# Designing a minibinder for a Hymenobacter SMI1/KNR4 family protein

The target is an SMI1/KNR4 family protein from Hymenobacter.

Target sequence: MKPEIRQQILRLGGRVTAPPVATLPEFLQATTFAHPLYPRRYAEEVLGLDVFYDQNRDLYAANPAAFDEALLLHFFADHELPYGQDFFRNFRFTPFTPDTPDYGELEDLVSPADLHSVVAGTDPLEFICICYSYGFPDHYFVCLSDPAPDNPTVYGTDHEVFFQEITAVGTLENFFSRYLSKEEFLAIAQQHFAARNAAE

Starting binder: GLEEEVKEELRELFKDNPDITEEDIEKIAEKVKEGAEKGLSADSVIHRVQTRFVILKKRNKGLKRLSRPKLRLLYIKLKEIFSKFR

Computed backbone of the complex, before any changes:
């Protein structure tokens, strides 16, 4: 795997237990995150920040350091919140591989020939789903037979069309680079709350 | 049981789509149960729900979109349900 991908995962608070010579599926299946991911492109969107601020206004005024700590504990928890978050995943999806539980799941929706117009890979096409998103696209996956396995293409699709409409959204390195670290999240949240507090 | 808990969540998911029948819900719940019996994770099984919804939309152009908050809530509840049967 391209070293910058591991560096991005570590920057985001993830862990990779795979050796440096791991294959693409070994690398992804050995990757874990204990908390959700927050996209850079939605940094100015209020993904529960205003609710948290409203619920903790007294703490914000009395003890800003404790407020910041509570903020990070709330948003970087190991449980899913009802607010908009992206979530790392690493499960296989093998709709075209005989004798797997997924075999035939796409038969009525899309053929391998249709997918080959976008997905670079060899039959049978097999995938790892790497992210569930609250935004658009809301599912992200890589093809296990990608011709550039050290930095594969990430594909996105939406729950309403699923694999019938898919797009290439960047490389795996570029995909992870689009999320905020804890430090970046805190800085953006602090700017947002300072502006909101000044306007009140 | 698993199937009945899944049916209840699917009824809530599709409550704004009156053209989704109880029979459609039963078929989706059966696919969820089959996936669980084969050892699929909740993550993998949500694809089965989504696949069935897309098939239903192709057959019924009047179906309303599934809201992302409701789909996410269904996903969270499926993970909870699966933890009871694993």
């Amino acid at each position: 795997m391209k070293p910058e991908i591991r560096q991005q995962i570590l920057r985001l608070g993830g862990r990779v237990t795979a050796p440096p010579v791991a294959t693409l599926p070994e690398f992804l299946q050995a990757t874990t995150f204990a908390h959700p991911l927050y996209p850079r492109r939605y940094a100015e969107e209020v993904l529960g920040l205003d609710v948290f601020y409203d619920q903790n206004r007294d703490l914000y005024a009395a003890n800003p350091a404790a407020f910041d700590e509570a903020l990070l504990l709330h948003f970087f928890a190991d449980h899913e919140l009802p607010y908009g978050q992206d979530f790392f995943r690493n499960f296989r999806f093998t709709p075209f591989t005989p004798d797997t539980p997924d075999y035939g799941e796409l038969e009525d929706l899309v053929s391998p020939a249709d997918l080959h117009s976008v997905v670079a890979g060899t039959d049978p096409l097999e995938f790892i789903c790497i992210c569930y998103s609250y935004g658009f696209p809301d599912h992200y996956f890589v093809c296990l037979s990608d011709p550039a396995p050290d930095n594969p293409t990430v594909y996105g699709t939406d729950h309403e069309v699923f694999f019938q409409e898919i797009t290439a959204v960047g490389t795996l390195e570029n995909f992870f680079s689009r999320y905020l670290s804890k430090e970046e999240f805190l800085a953006i949240a602090q700017q947002h709350f300072a502006a909101r507090n000044a306007a009140e | 049981g698993l199937e009945e808990e899944v049916k209840e969540e699917l009824r809530e998911l599709f409550k704004d789509n009156p053209d989704i029948t109880e029979e459609d819900i039963e078929k989706i719940a059966e696919k969820v149960k089959e996936g669980a019996e084969k050892g699929l994770s909740a993550d993998s099984v949500i694809h089965r729900v989504q696949t069935r919804f897309v098939i239903l939309k192709k057959r019924n152009k009047g179906l309303k979109r599934l809201s992302r908050p409701k789909l996410r809530l269904l996903y969270i509840k499926l993970k909870e349900i699966f933890s009871k049967f694993r």

Every statement about binding here rests on predicted structures, and nothing has been measured.

## K38Q, L66Y, L71F and I76Q

Q: In the binder, K38 (helix 2) grazes target P101, loop residue L66 grazes target H159 and E160, and in helix 4, L71 rests on target H159 while I76 brushes target E80. What happens when all four change?

A: The calculation disfavors this candidate. It has no reliable pose, so no single substitution can be blamed. The starting binder remains the parent sequence, the best design so far.

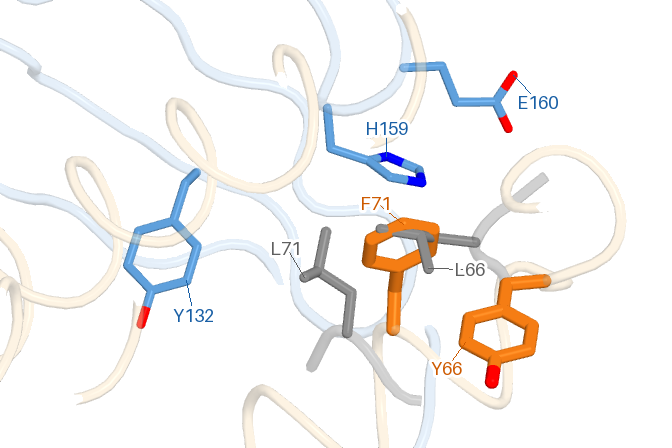
Binder L71F and L66Y near target Y132, H159 and E160, with old side chains gray, new ones orange and target residues blue. Here and below, any dashes link polar atoms that lie close in one sampled model; the discussion ignores those that don't recur across predictions.

## L40M and R48K

Q: Binder L40, in a loop, lies against target P101. Binder R48, in helix 3, hydrogen-bonds to the P101 backbone and forms a salt bridge with target E105. How do methionine and lysine fare here?

A: The pair is predicted to destabilize the complex and is dropped. No dependable pose emerges. Lysine keeps the charge but may miss arginine's hydrogen-bonding geometry, though L40M could equally be responsible.

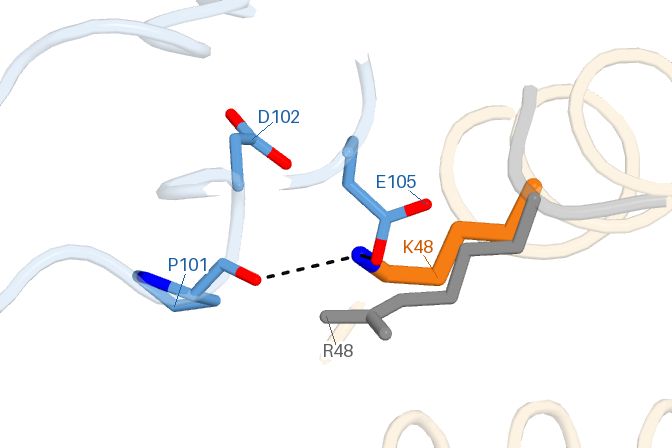
Binder R48K beside target P101, D102 and E105.

## Y75A

Q: Binder Y75, in helix 4, hydrogen-bonds to target R89. What follows from trimming it to alanine?

A: Affinity is expected to rise, and Y75A enters the parent sequence. A75 has no lasting target contact, and binder H47 leaves target F93. However, binder R52 gains a hydrogen bond to the backbone of target E105, and binder R68 settles against target Y134 and D138. Removing the ring may let the helices seat better.

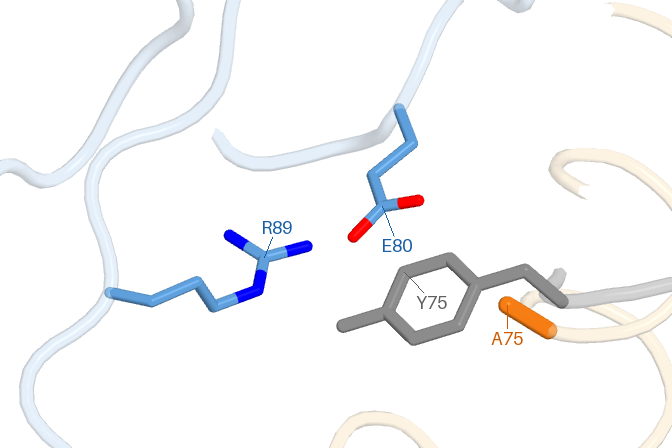
Binder Y75A with target E80 and R89.

## R48N

Q: Binder R48 still bonds to the backbone of target P101 and pairs with target E105. What does asparagine do on its own?

A: This candidate is expected to be a weaker binder and is set aside. Its pose is uncertain. A short, neutral side chain cannot keep the salt bridge, which may matter with these neighbors.

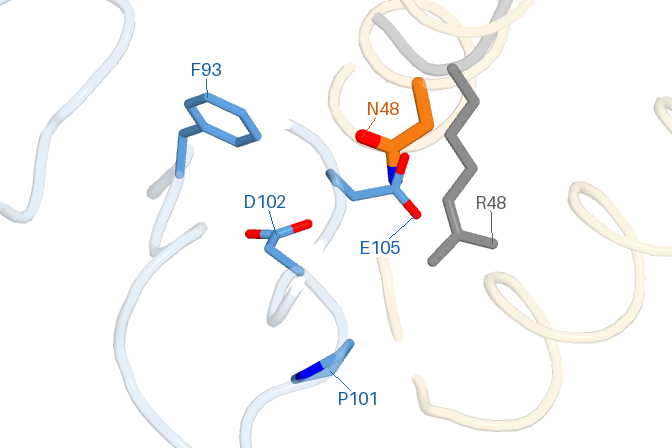
Binder R48N among target F93, P101, D102 and E105.

## I76R

Q: Binder I76, in helix 4, now leans on target E80. How does arginine fare beside this acid?

A: I76R is disfavored by the calculation, so isoleucine stays. With no trustworthy pose, contacts cannot explain the result. A nearby opposite charge does not guarantee a useful salt bridge.

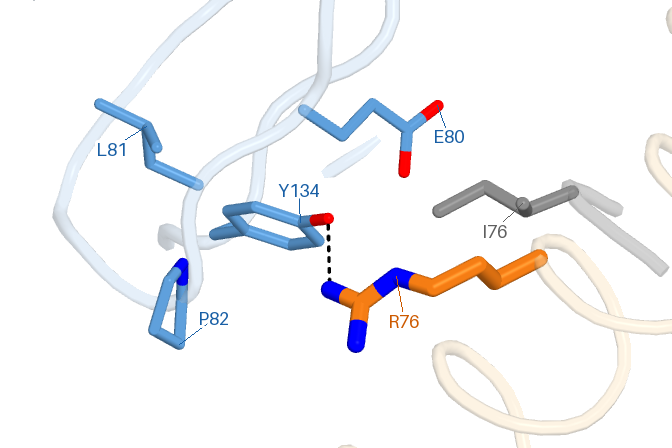
Binder I76R near target E80, L81, P82 and Y134.

## A36L, H47M, R48N and S83N

Q: Binder H47, in helix 3, touches target F91, F141 and F162 and hydrogen-bonds to target Y132. Binder R48 holds target P101 and E105, while binder A36 (helix 2) and S83 (helix 4) make no persistent target contact. What do these substitutions do together?

A: They are predicted to stabilize the complex, and all four are carried forward. M47 nestles among target F91, F93, H139, F141 and F162. N48 rests on E105 without a salt bridge, and L36 and N83 stay off the target.

Flexible, nonpolar methionine plausibly suits this aromatic patch, although no candidate isolates it. Since R48N alone is disfavored, its partners probably compensate for it or change what position 48 needs.

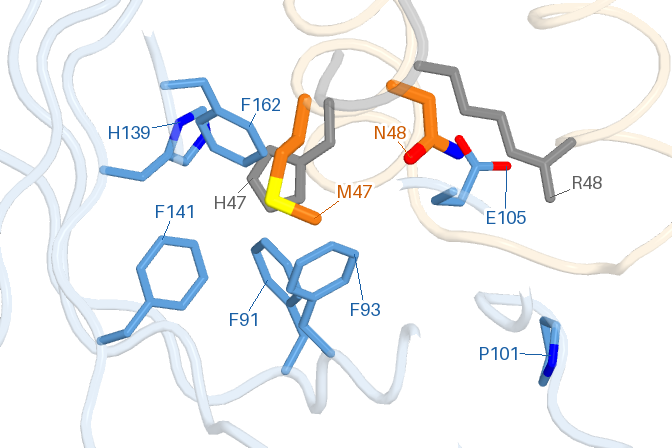
Binder H47M and R48N with target F91, F93, P101, E105, H139, F141 and F162.

## Q50R and K57F

Q: In binder helix 3, Q50 touches target F136 and H159 and hydrogen-bonds to target H139 and the P137 backbone. Binder K57 forms a salt bridge with target E160. What if both change?

A: Affinity is expected to fall sharply, and neither substitution is kept. No credible pose is found. Arginine may crowd the space glutamine occupies, and phenylalanine cannot pair with an acid, but their effects cannot be separated.

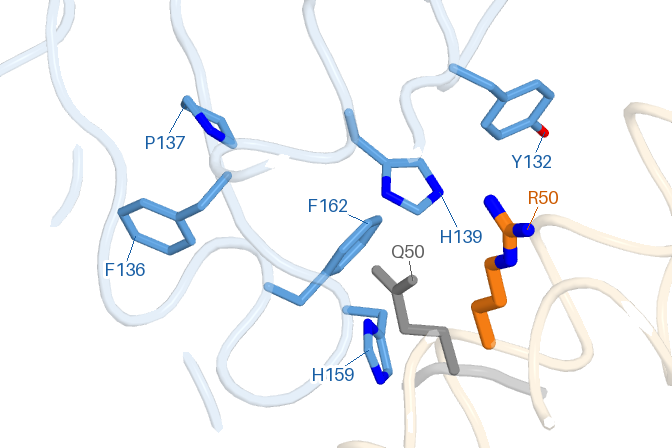
Binder Q50R among target Y132, F136, P137, H139, H159 and F162.

## K79P

Q: Binder K79, in helix 4, pairs with target E80 and hydrogen-bonds to target Y132, but sits near the like charge of target R89. What does proline do here?

A: The calculation disfavors it, and lysine stays. P79 has no stable target contact, and binder Q50 loses target F136 and P137. Giving up the polar bonds and straining the helix probably cost more than escaping R89 saves.

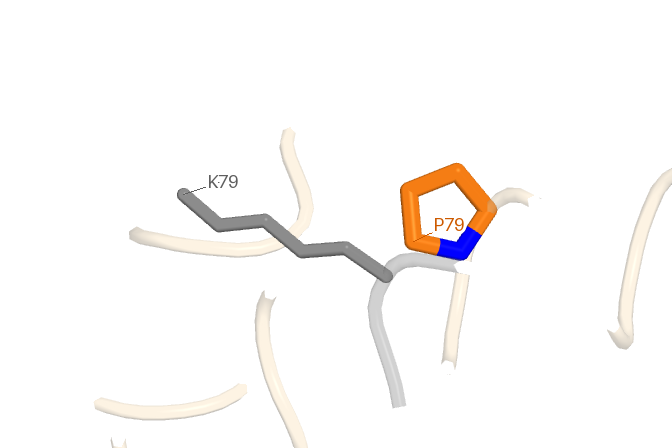
Binder K79P, with the old binder laid onto the new pose and no target residue close enough to draw.

## T51A and V54A

Q: In binder helix 3, T51 only skims target E105, L109 and F162, while V54 sits against target L109 and V161. What happens when both shrink?

A: The candidate is expected to be a stronger binder and becomes the parent sequence. A51 packs against F162, and A54 keeps L109. Binder N48 gains a hydrogen bond to target D102 and binder F53 reaches target H159, though binder K38 loses its bond to target P101. Alanine favors helices, and the smaller pair may fit this nonpolar surface more closely.

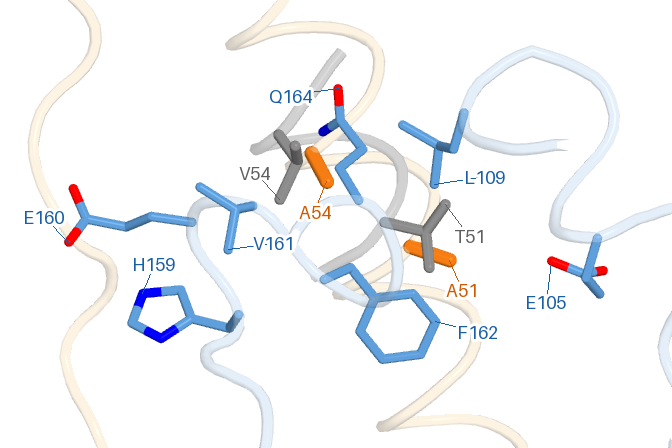
Binder T51A and V54A facing target E105, L109, H159, E160, V161, F162 and Q164.

## L74F

Q: Binder L74, in helix 4, has no consistent contact with the target. Does phenylalanine make a difference?

A: L74F is favored by the calculation and is retained. F74 also stays off the target, while binder Q50 loses its hydrogen bond to target H139 and binder R68 loses target S133 and D138. These contacts do not explain the gain; better packing within the binder is one possibility.

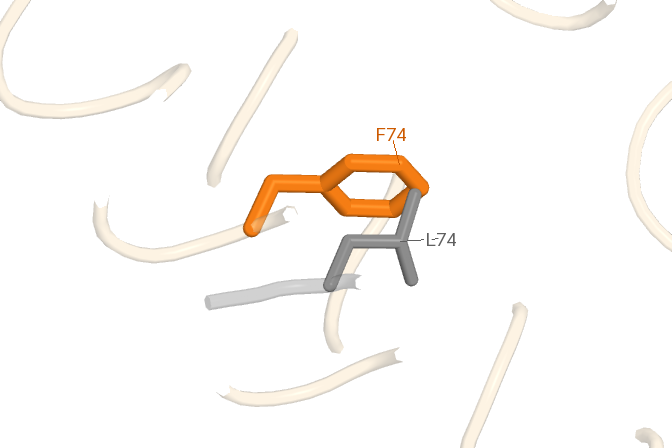
Binder L74F, with no target residue close enough to draw.

## L71W

Q: Binder L71, in helix 4, now lies only lightly against target Y132, Y134 and H159. How does tryptophan fare?

A: It is predicted to destabilize the complex greatly and is discarded. W71 touches and hydrogen-bonds to H159, but binder F53 loses target H159 and E160, and binder A54 loses target V161. The large ring may wedge helix 3 away from this target loop.

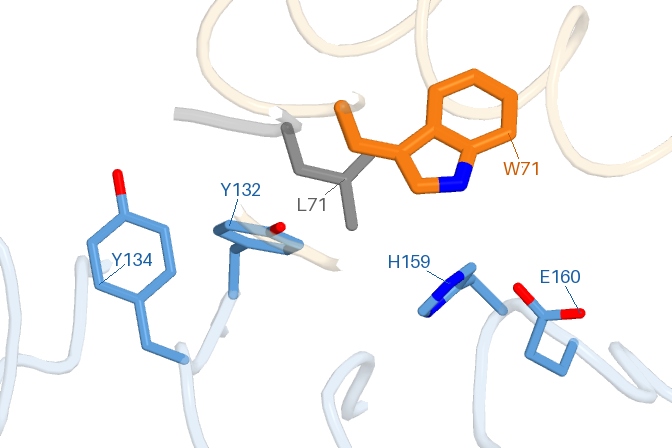
Binder L71W beside target Y132, Y134, H159 and E160.

## M47H, N48R, A51T and A54V

Q: On binder helix 3, M47 fills the target's aromatic patch, N48 bonds to target D102, A51 meets target F162, and A54 meets target L109 and V161. What if all four revert to their starting residues?

A: A much weaker binder is expected, so the parent sequence stands. R48 regains target P101 and the salt bridge with target E105, but H47 reaches only target F91 and F162. T51 barely meets F162, and binder F53 leaves target H159 and E160. Close nonpolar fit across this group seems to outweigh the recovered charge pair.

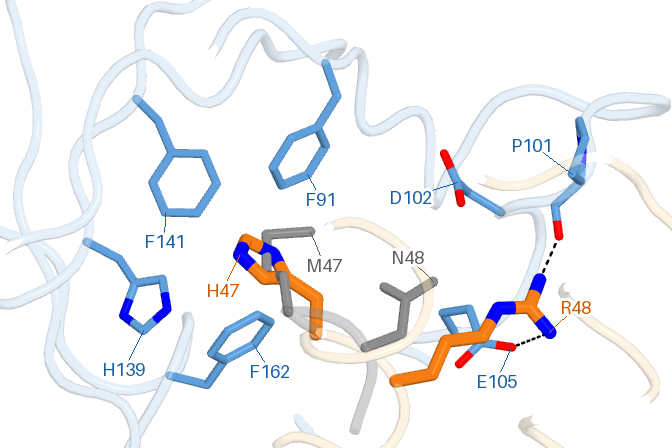
Binder M47H and N48R with target F91, P101, D102, E105, H139, F141 and F162.

## D43E

Q: Binder D43, in helix 3, lies against target R89 and F91 and forms a salt bridge with R89. What does a longer acid do?

A: D43E is expected to reduce affinity substantially and is not kept. E43 still touches both residues but loses the salt bridge. Binder M47 also leaves target H139, and binder F53 leaves target H159 and E160. The extra carbon probably misplaces the charge and shifts the helix.

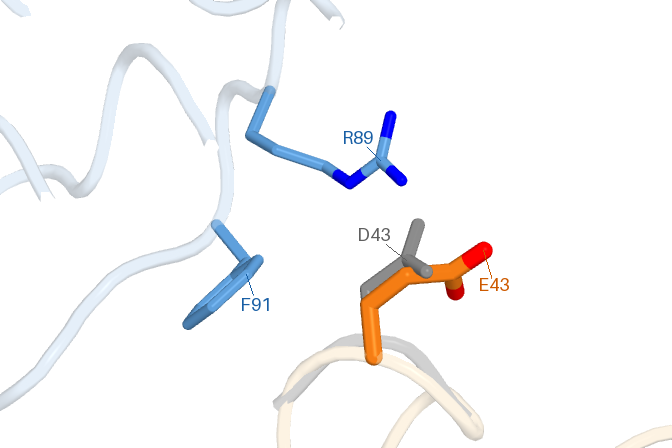
Binder D43E beside target R89 and F91.

## L66V

Q: Binder L66, in the loop before helix 4, packs against target H159 and hydrogen-bonds to it through its own backbone. How does valine compare?

A: The calculation strongly disfavors it, and leucine stays. V66 makes backbone hydrogen bonds to target H159 and E160 but no longer packs against H159, and binder F53 loses both residues. Leucine's reach and shape probably help seat the binder here.

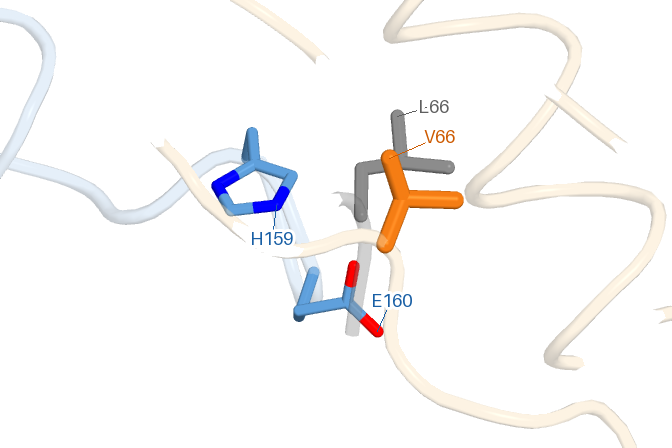
Binder L66V next to target H159 and E160.

## R65I

Q: Binder R65, in the same loop, forms salt bridges with target D158 and E160 and lies against target H159. What does isoleucine do?

A: R65I is predicted to destabilize the complex and is left out. I65 only packs against E160, while binder Q50 and F53 lose H159. Binder I46 and V49 gain target F136, but this apparently cannot replace the charge pairing at an acidic loop.

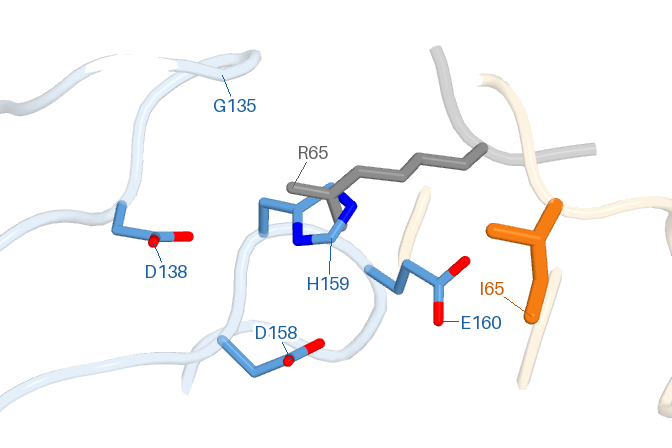
Binder R65I near target G135, D138, D158, H159 and E160.

## The resulting design

The best design overall carries A36L, H47M, R48N, T51A, V54A, L74F, Y75A and S83N. It is expected to be a far stronger binder than the starting design, and its interface is predicted with confidence.

Final binder: GLEEEVKEELRELFKDNPDITEEDIEKIAEKVKEGLEKGLSADSVIMNVQARFAILKKRNKGLKRLSRPKLRLFAIKLKEIFNKFR

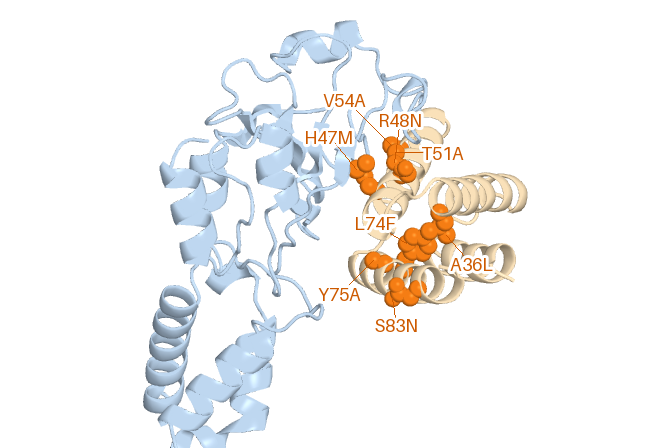
The whole final complex, with the target pale blue, the binder pale orange and side chains that differ from the start as orange spheres.

## What this target wants

The predictions favor a close, largely nonpolar fit along binder helix 3. Methionine at 47 sits among target F91, F93, H139, F141 and F162, and alanines at 51 and 54 face target F162, L109 and V161. Asparagine at 48 bonds to target D102, but is favored only in company with other substitutions.

Around this core, the calculation favors well-placed charges: binder D43 against target R89, and binder R65 against target D158 and E160. Binder K57 also pairs with E160, and binder K31 and R52 with target E105. Binder L66 and F53 pack against target H159, a contact F53 loses in several disfavored candidates. Alanine at 75 and phenylalanine at 74 are favored without steadily touching the target.

The predictions argue against glutamate at binder position 43, isoleucine at 65, valine at 66, tryptophan at 71, arginine at 76, proline at 79, and Q50R combined with K57F. They also caution against trading overall fit for an added hydrogen bond or salt bridge.